Client: Which surface does my nanobody cover on its target, the thioredoxin domain of Pseudomonas aeruginosa thiol:disulfide interchange protein DsbD 2?

The target sequence: LQVYAAANRGATPTASAHEAFLTVSQPAELDRQLAAAKAEGQWVLLDYYADWCVSCRIMEKQVFAKPDVLAALQGVRLLRLDVTADNAASRELLHRYQVPGPPSLIWIGPEGEERRARRLTGEVDAGGFLAHWQATRE

The starting nanobody: QWQLVESGGGLVQAGGSLRLSCTASGFTLSDYIGGWYRQTAGNEREWVAFIYRSGSTIYADSVKGRFTISRDNAKNTVYLQMNSLKPEDTAVYYCAAIDRERGIRLHWGQGTPVTVSS

The two are predicted to dock like this:
């Protein structure tokens, strides 16, 4: 019981962190999500995330929690690639897009291909993110 | 199937209070980000307050300290308590829910008008 309570409390409630993103920790689930997005012609934002990543938590609060940002992301499939654990699944997720680690934001176009030049690996504020998304969607 | 129905709007004098309600049907509101937007004539909708699945809240600067958003999960309802109302708060208030399952989608109610007289 204490272990469950400590794990929940020790993870610092990240419900706001998961509010807009669907969390994916398994490569097979990533494959299903990408296939679904492509079938619907959707942009995908991949968020490489770990509980130990301070920049990830800052971005959650200052960018992805903002209602203006969420409104601008209408139609976009938001997937959080949770690589907190150092295991085979996490390493495969990182290898899939040759990402050294969080924080990393990856855009997948409606045709299913990454826009490699549009990766974000540093912190931005909400205004910076919105400008970045506007430029990315062409 | 998804419906959001707002109620509680009306005419009130400046300095007064109103409590808006938004009841969801067809889905469980607490599974989503819920919130309120408002729209004045000739302008775009602007966000007012949101409550996240965790219960965390965020407020627009123009309403901080005067408005409080809350949720009653048993009634599948989100509330906006509006105190110290100003004529500038006059708007149509819309309930919103943010769906993420197949991408981000905003779902809207039909709106409830609020008029604050000076």
């Amino acid at each position: 019981l204490q272990v469950y309570a400590a794990a929940n409390r020790g993870a610092t409630p990240t419900a706001s962190a998961h509010e807009a993103f669907l969390t994916v920790s398994q490569p097979a689930e990533l494959d299903r999500q990408l296939a679904a997005a492509k079938a619907e012609g959707q942009w995908v934002l991949l968020d490489y995330y770990a509980d130990w990543c301070v920049s990830c938590r800052i971005m959650e609060k200052q960018v992805f929690a903002k209602p203006d940002v969420l409104a601008a992301l209408q139609g976009v499939r938001l997937l959080r690639l949770d690589v907190t654990a150092d295991n085979a699944a996490s390493r495969e997720l990182l290898h899939r897009y040759q990402v050294p680690g969080p924080p990393s934001l990856i855009w997948i176009g409606p045709e299913g291909e990454e826009r490699r030049a549009r990766r974000l690996t540093g912190e931005v504020d909400a205004g910076g993110f919105l400008a970045h998304w506007q430029a990315t969607r062409e | 199937q998804w419906q959001l129905v707002e109620s509680g709007g009306g005419l009130v004098q400046a300095g007064g209070s109103l409590r808006l309600s938004c009841t969801a049907s067809g889905f469980t509101l607490s599974d989503y980000i819920g919130g309120w937007y408002r729209q004045t004539a000739g302008n775009e909708r602007e966000w007012v307050a949101f409550i996240y699945r965790s219960g965390s809240t965020i407020y627009a600067d123009s309403v901080k300290g005067r408005f409080t958003i809350s949720r009653d999960n048993a009634k599948n309802t989100v509330y906006l308590q509006m105190n110290s109302l100003k004529p500038e708060d006059t708007a149509v208030y819309y309930c919103a829910a943010i769906d993420r399952e197949r991408g981000i989608r905003l779902h809207w109610g039909q709106g409830t008008p609020v008029t604050v007289s000076s």

Consultant: Numbering each chain sequentially, it covers two mostly helical target patches, around Glu19 and from Ala65 to Leu73, plus nearby loops and strands. Its CDR2 loop meets target Glu19 and Pro67, while CDR3 reaches Leu70 and the strand beginning at Gly75. All structures and binding effects here are model predictions, so experiments might show otherwise.

Client: Binder Ile98, in CDR3, rests against target Leu70. How does Ile98Phe affect the bound state?

Consultant: It is predicted to be stabilised, and this mutant becomes the running best. Phe98 keeps target Leu70 and adds Ala71, so the larger ring probably covers more of this nonpolar patch.

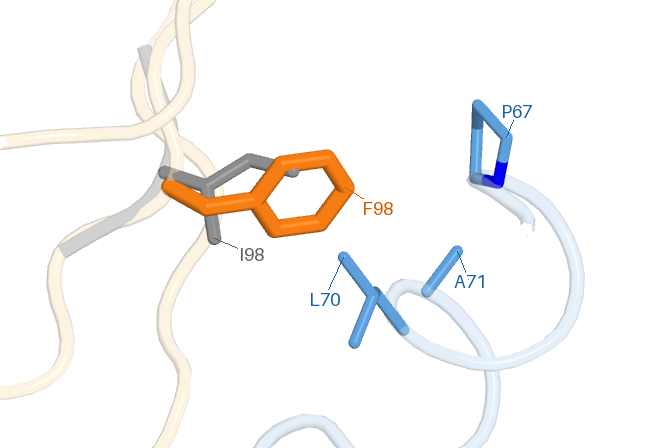
Ile98Phe beside target Pro67, Leu70 and Ala71, with the old side chain gray, the new one orange and target residues blue. In every panel, a dashed line is a polar contact in that particular model; some don't hold up in repeat predictions, and the text doesn't count them.

Client: In CDR3, Arg100 touches target Ala20 and Leu22 and hydrogen-bonds to the Phe21 backbone. Binder Arg102 bonds through its backbone to target Gln42, and Gly103 grazes target Gln42, Val76 and Arg77. Is the Arg100Tyr, Arg102Gln, Gly103Trp mutant worse at binding than the running best?

Consultant: Yes, it is predicted to be far worse, with no reliable bound arrangement. Lost arginine contacts or crowding by tryptophan could be responsible, but their effects cannot be separated.

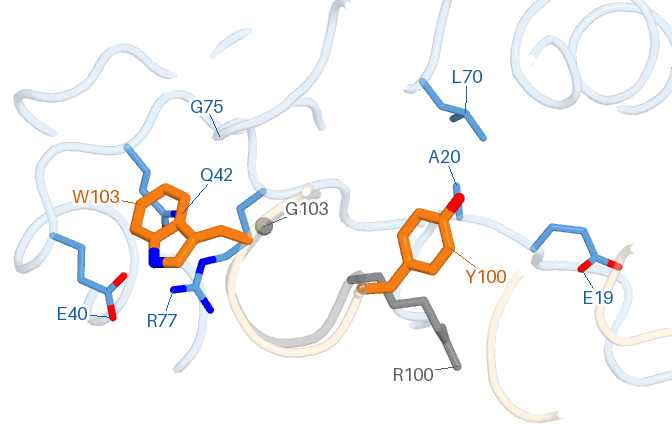
Arg100Tyr and Gly103Trp laid onto the earlier pose, near target Ala20, Gln42 and Arg77.

Client: Binder Leu106, in CDR3, lies against target Gln74 and makes a backbone hydrogen bond to it. What's the binding verdict on Leu106Phe?

Consultant: Unfavorable: much weaker predicted binding, and the nanobody's placement becomes uncertain. One possibility is that the new ring competes for space with binder Phe98.

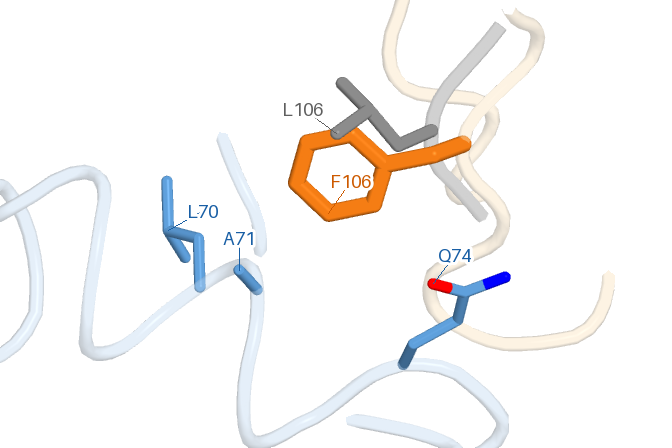
Leu106Phe beside target Leu70, Ala71 and Gln74.

Client: Binder Phe98 covers target Leu70 and Ala71. What does Phe98Tyr do to the bound state?

Consultant: The modelled complex is destabilised, so Phe98 stays. Tyr98 retains target Leu70 but loses Ala71, suggesting that a hydroxyl fits poorly on this nonpolar surface.

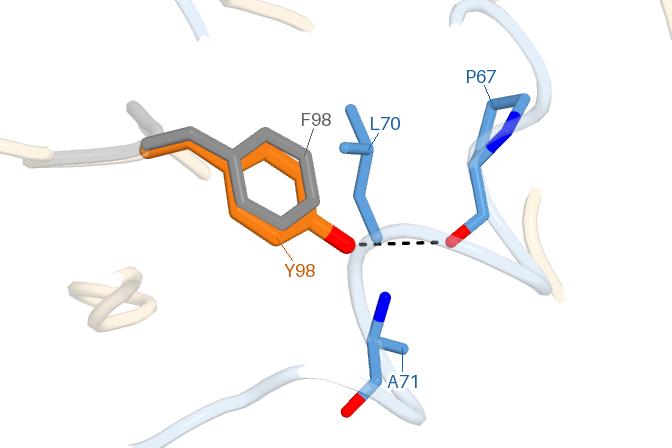
Phe98Tyr beside target Pro67, Leu70 and Ala71.

Client: Binder Arg53, in CDR2, touches target Glu19 and hydrogen-bonds with it and the His18 backbone. Does Arg53Thr, with Phe98Ile over target Leu70 and Ala71 and Gly103Asn near target Val76, bind worse than the running best?

Consultant: Yes, far worse in the prediction, and no dependable pose emerges. Phe98Ile reverses an earlier gain, and binder position 103 may need glycine's flexibility, but no single mutation can be blamed.

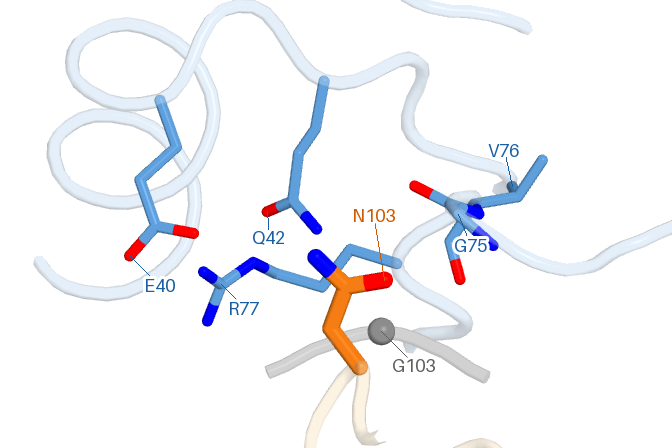
Gly103Asn laid onto the earlier pose, near target Gln42, Val76 and Arg77.

Client: Binder Tyr52, in CDR2, contacts target Glu19 and Ala65, hydrogen-bonding to the latter's backbone. Binder Ile104, in CDR3, touches target Ala20, Leu73, Gln74 and Leu78 and pairs backbones with Gly75 and Val76. What's the verdict on Tyr52Ile and Ile104Leu, plus Arg100Lys beside target Ala20?

Consultant: Unfavorable: computed binding is far weaker. With no trustworthy pose, the cause is unclear, although even conservative swaps alter shape and hydrogen-bond geometry.

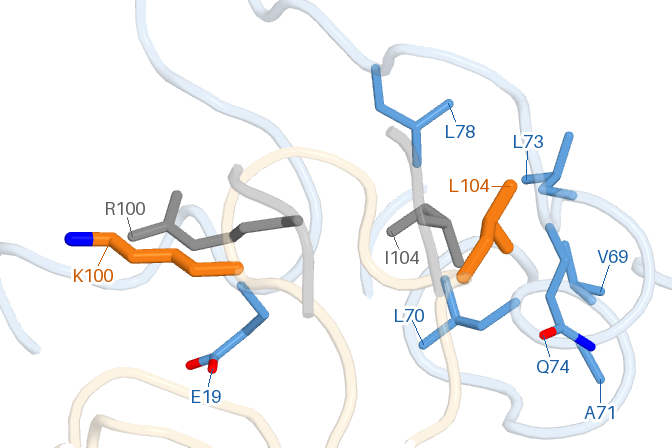
Ile104Leu and Arg100Lys laid onto the earlier pose, near target Glu19, Leu73 and Leu78.

Client: Binder Phe50, in CDR2, sits on target Pro67. How would you characterise the impact of Phe50Leu?

Consultant: The bound state is predicted to be greatly destabilised. Leu50 still reaches target Pro67, but the nanobody shifts: its Ile104 gains target Leu70 while its Phe98 loses target Ala71. A flat ring against proline may help set the binding angle.

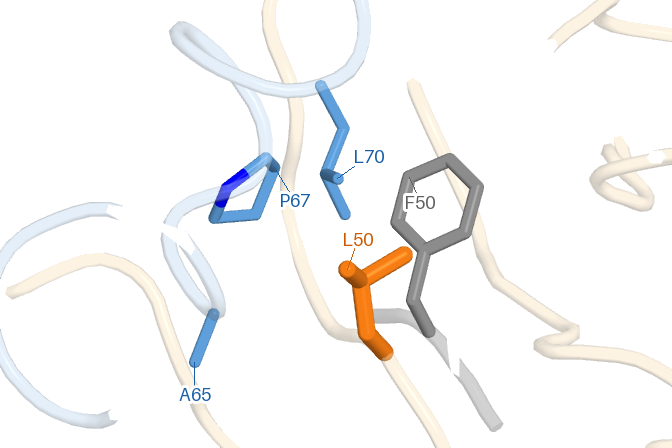
Phe50Leu beside target Ala65, Pro67 and Leu70.

Client: Binder Ile58, in CDR2, also touches target Pro67. Is Ile58Trp worse at binding than the running best?

Consultant: Yes, it is expected to be much worse. Trp58 spans target Ala65, Lys66 and Pro67, but binder Ile33, Tyr52 and Phe98 lose their packing against target Glu19, Ala65 and Ala71, respectively. The bulky ring seems to gain local contact at the wider interface's expense.

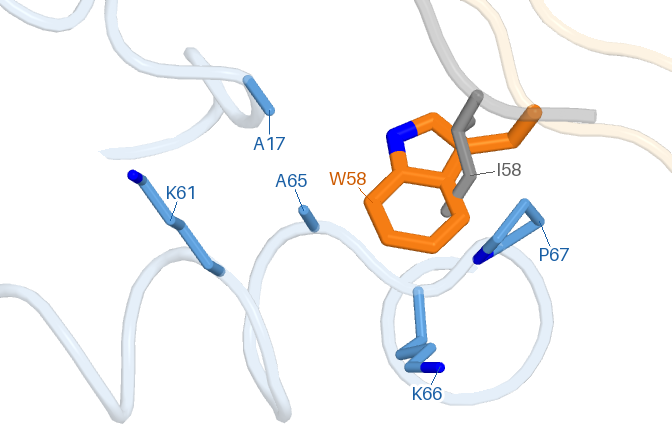
Ile58Trp beside target Ala65, Lys66 and Pro67.

Client: What's the binding verdict on Tyr52Arg, replacing the binder ring that meets target Glu19 and Ala65?

Consultant: Unfavorable: far weaker predicted binding, without a clear pose. Arginine could in principle pair with glutamate, but charge apparently cannot replace tyrosine's packing and hydrogen bond.

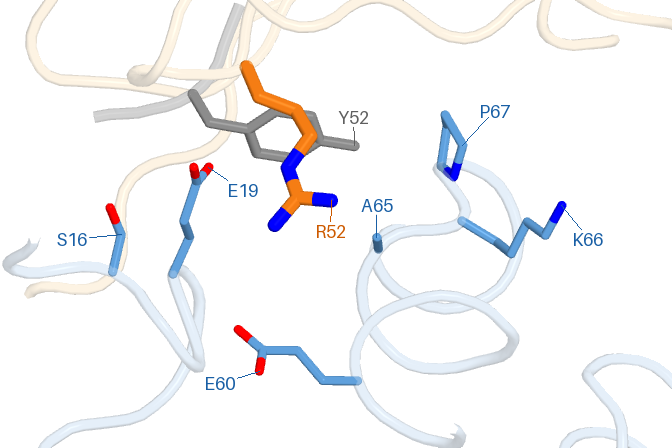
Tyr52Arg beside target Glu19, Glu60 and Ala65.

Client: Binder Glu101, in CDR3, only brushes target Leu22 and Arg77. How does the complex respond to Glu101Met, together with Tyr52Arg by target Ala65 and Ile104Leu by target Leu73?

Consultant: It is strongly destabilised in the model, and its contacts are uncertain. Tyr52Arg is damaging alone and may suffice to explain this, so we learn little about methionine.

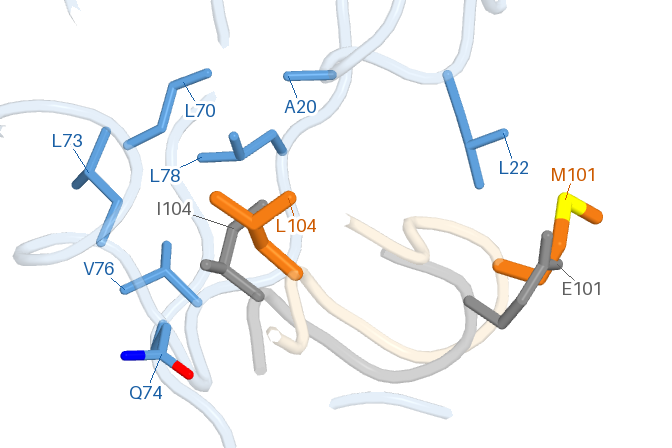
Ile104Leu and Glu101Met near target Leu22, Leu73 and Leu78.

Client: Phe50Trp, Glu101Ser and Arg102Gly alter binder residues facing target Pro67, Leu22 and Gln42, respectively. Is that mutant worse than the running best?

Consultant: Yes, predicted binding is far worse, with no convincing placement. Tryptophan might be too large, or glycine might loosen CDR3, but neither is tested alone.

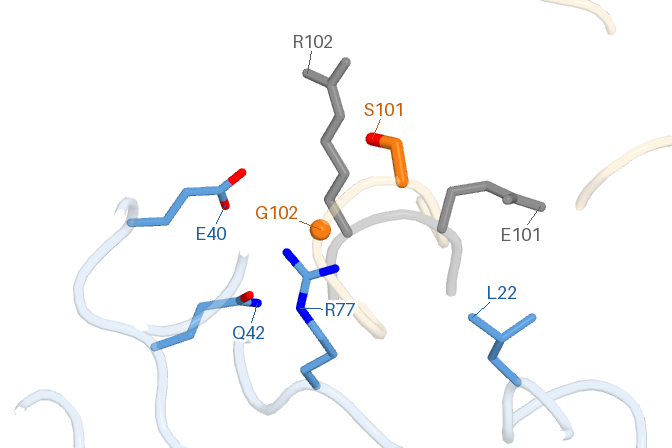
Arg102Gly and Glu101Ser near target Leu22, Glu40, Gln42 and Arg77.

Client: Binder Gly34, in CDR1, has no consistent target contact, while Phe98 touches target Leu70 and Ala71, and Leu106 meets target Gln74. What's the verdict on Gly34Thr, Phe98Ile and Leu106Phe together?

Consultant: Favorable: stronger predicted binding, and all three enter the running best. Phe106 covers target Leu70, Ala71 and Gln74, though without the backbone hydrogen bond. Ile98 keeps target Leu70, and binder Arg100 gains packing against target Phe21.

Since Leu106Phe fares badly alongside Phe98, the smaller isoleucine plausibly makes room for the ring. Thr34 has no lasting target contact either, but could contribute from within the nanobody.

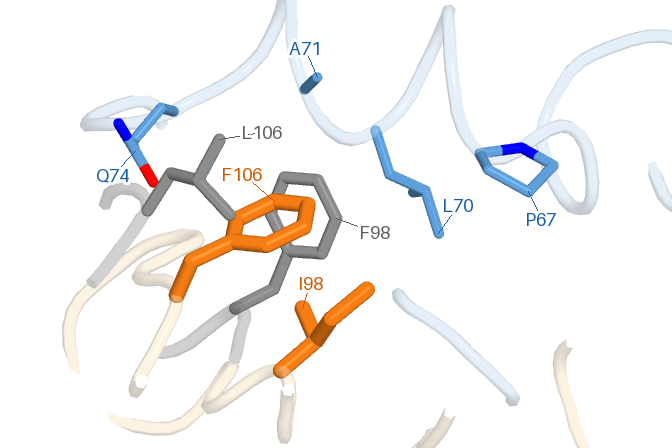
Leu106Phe and Phe98Ile beside target Leu70, Ala71 and Gln74.

Client: Binder Glu101 still only skims target Leu22 and Arg77. How does Glu101Phe affect the bound state?

Consultant: It is predicted to be stabilised, making this the running best. Phe101 settles against target Leu22, while binder Arg100 loses its packing against target Phe21 and its hydrogen bonds to the His18 and Phe21 backbones. The new hydrophobic contact presumably outweighs those losses.

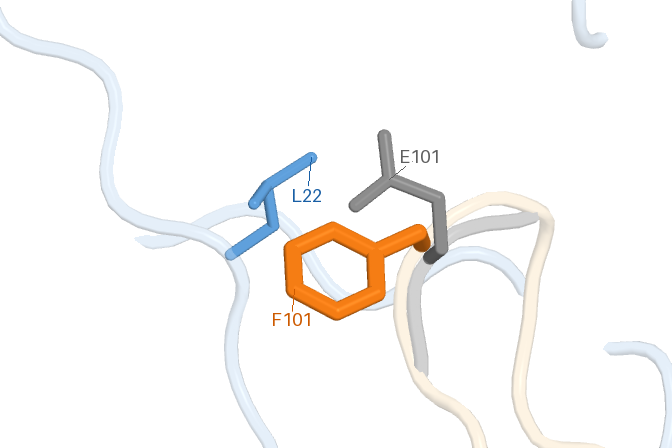
Glu101Phe beside target Leu22.

Client: Binder Ile104 now touches target Leu73, Gln74 and Leu78 and pairs with the Gly75 and Val76 backbone. Is Ile104Leu worse at binding than the running best?

Consultant: Yes, it is computed to be worse, so isoleucine stays. Leu104 preserves the backbone bonds and the contacts with target Leu73 and Leu78, but trades Gln74 for Leu70. Isoleucine's branching near the backbone may better suit this strand-like pairing.

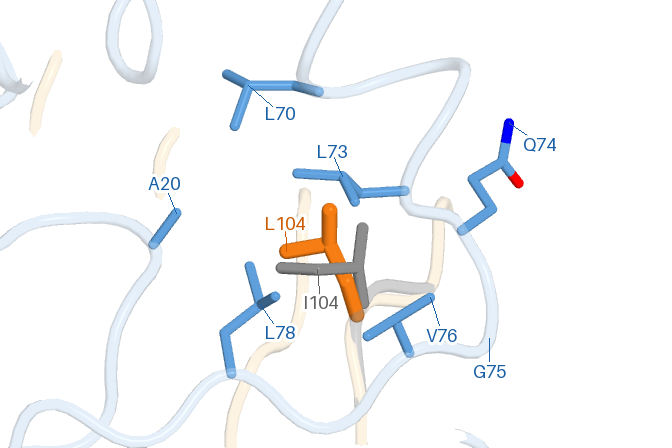
Ile104Leu beside target Leu70, Leu73, Gln74 and Leu78.

Client: Binder Tyr52 meets target Glu19 and Ala65, Arg53 forms a salt bridge with that glutamate, and Ile104 lies against target Leu73 and Leu78. What's the verdict on Tyr52Arg, Arg53Lys and Ile104Tyr?

Consultant: Unfavorable: much weaker predicted binding, with no well-defined pose. Tyr52Arg could again account for it, and tyrosine may also overfill the space at binder position 104.

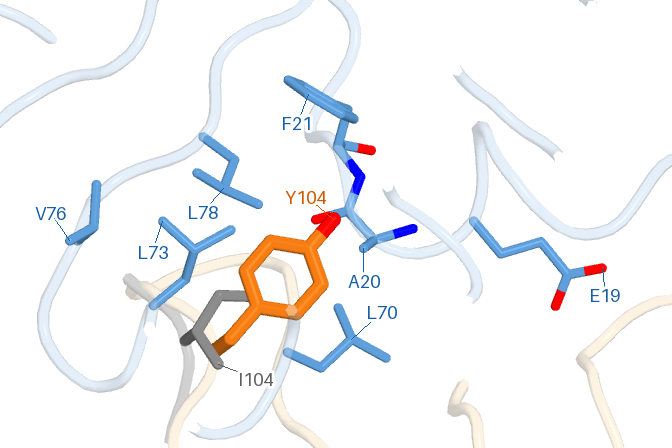
Ile104Tyr laid onto the earlier pose, near target Ala20, Leu73 and Leu78.

Client: Which design ranks best overall?

Consultant: The one carrying Gly34Thr, Glu101Phe and Leu106Phe, with position 98 back to isoleucine. Its predicted binding is far better than the start's, and its interface is modelled with confidence.

Its sequence: QWQLVESGGGLVQAGGSLRLSCTASGFTLSDYITGWYRQTAGNEREWVAFIYRSGSTIYADSVKGRFTISRDNAKNTVYLQMNSLKPEDTAVYYCAAIDRFRGIRFHWGQGTPVTVSS

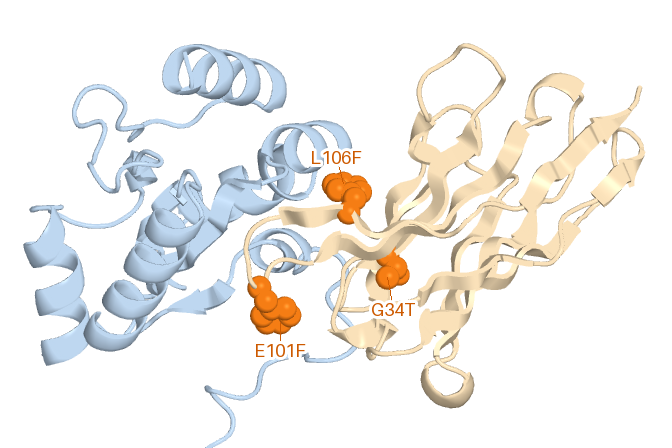
The whole final complex, with the target pale blue, the binder pale orange and side chains that differ from the start as orange spheres.

Client: What does this target want from a binder?

Consultant: In CDR2, the predictions favor Phe50 against target Pro67 and Tyr52 across target Glu19 and Ala65. Binder Trp47 also covers that proline, while Ile33, Arg53 and Ser54 surround the glutamate, though their individual importance is untested.

In CDR3, they favor well-fitted hydrophobic side chains: Phe101 on target Leu22, Ile104 on target Leu73 and Leu78 with its backbone paired to the strand, and Phe106 over target Leu70, Ala71 and Gln74, accompanied by binder Ile98 and Thr34.

They argue against leucine at binder positions 50 and 104, arginine at 52, tryptophan at 58, tyrosine at 98 and, probably, rings at both 98 and 106. Added bulk appears to help only where the rest of the interface can accommodate it.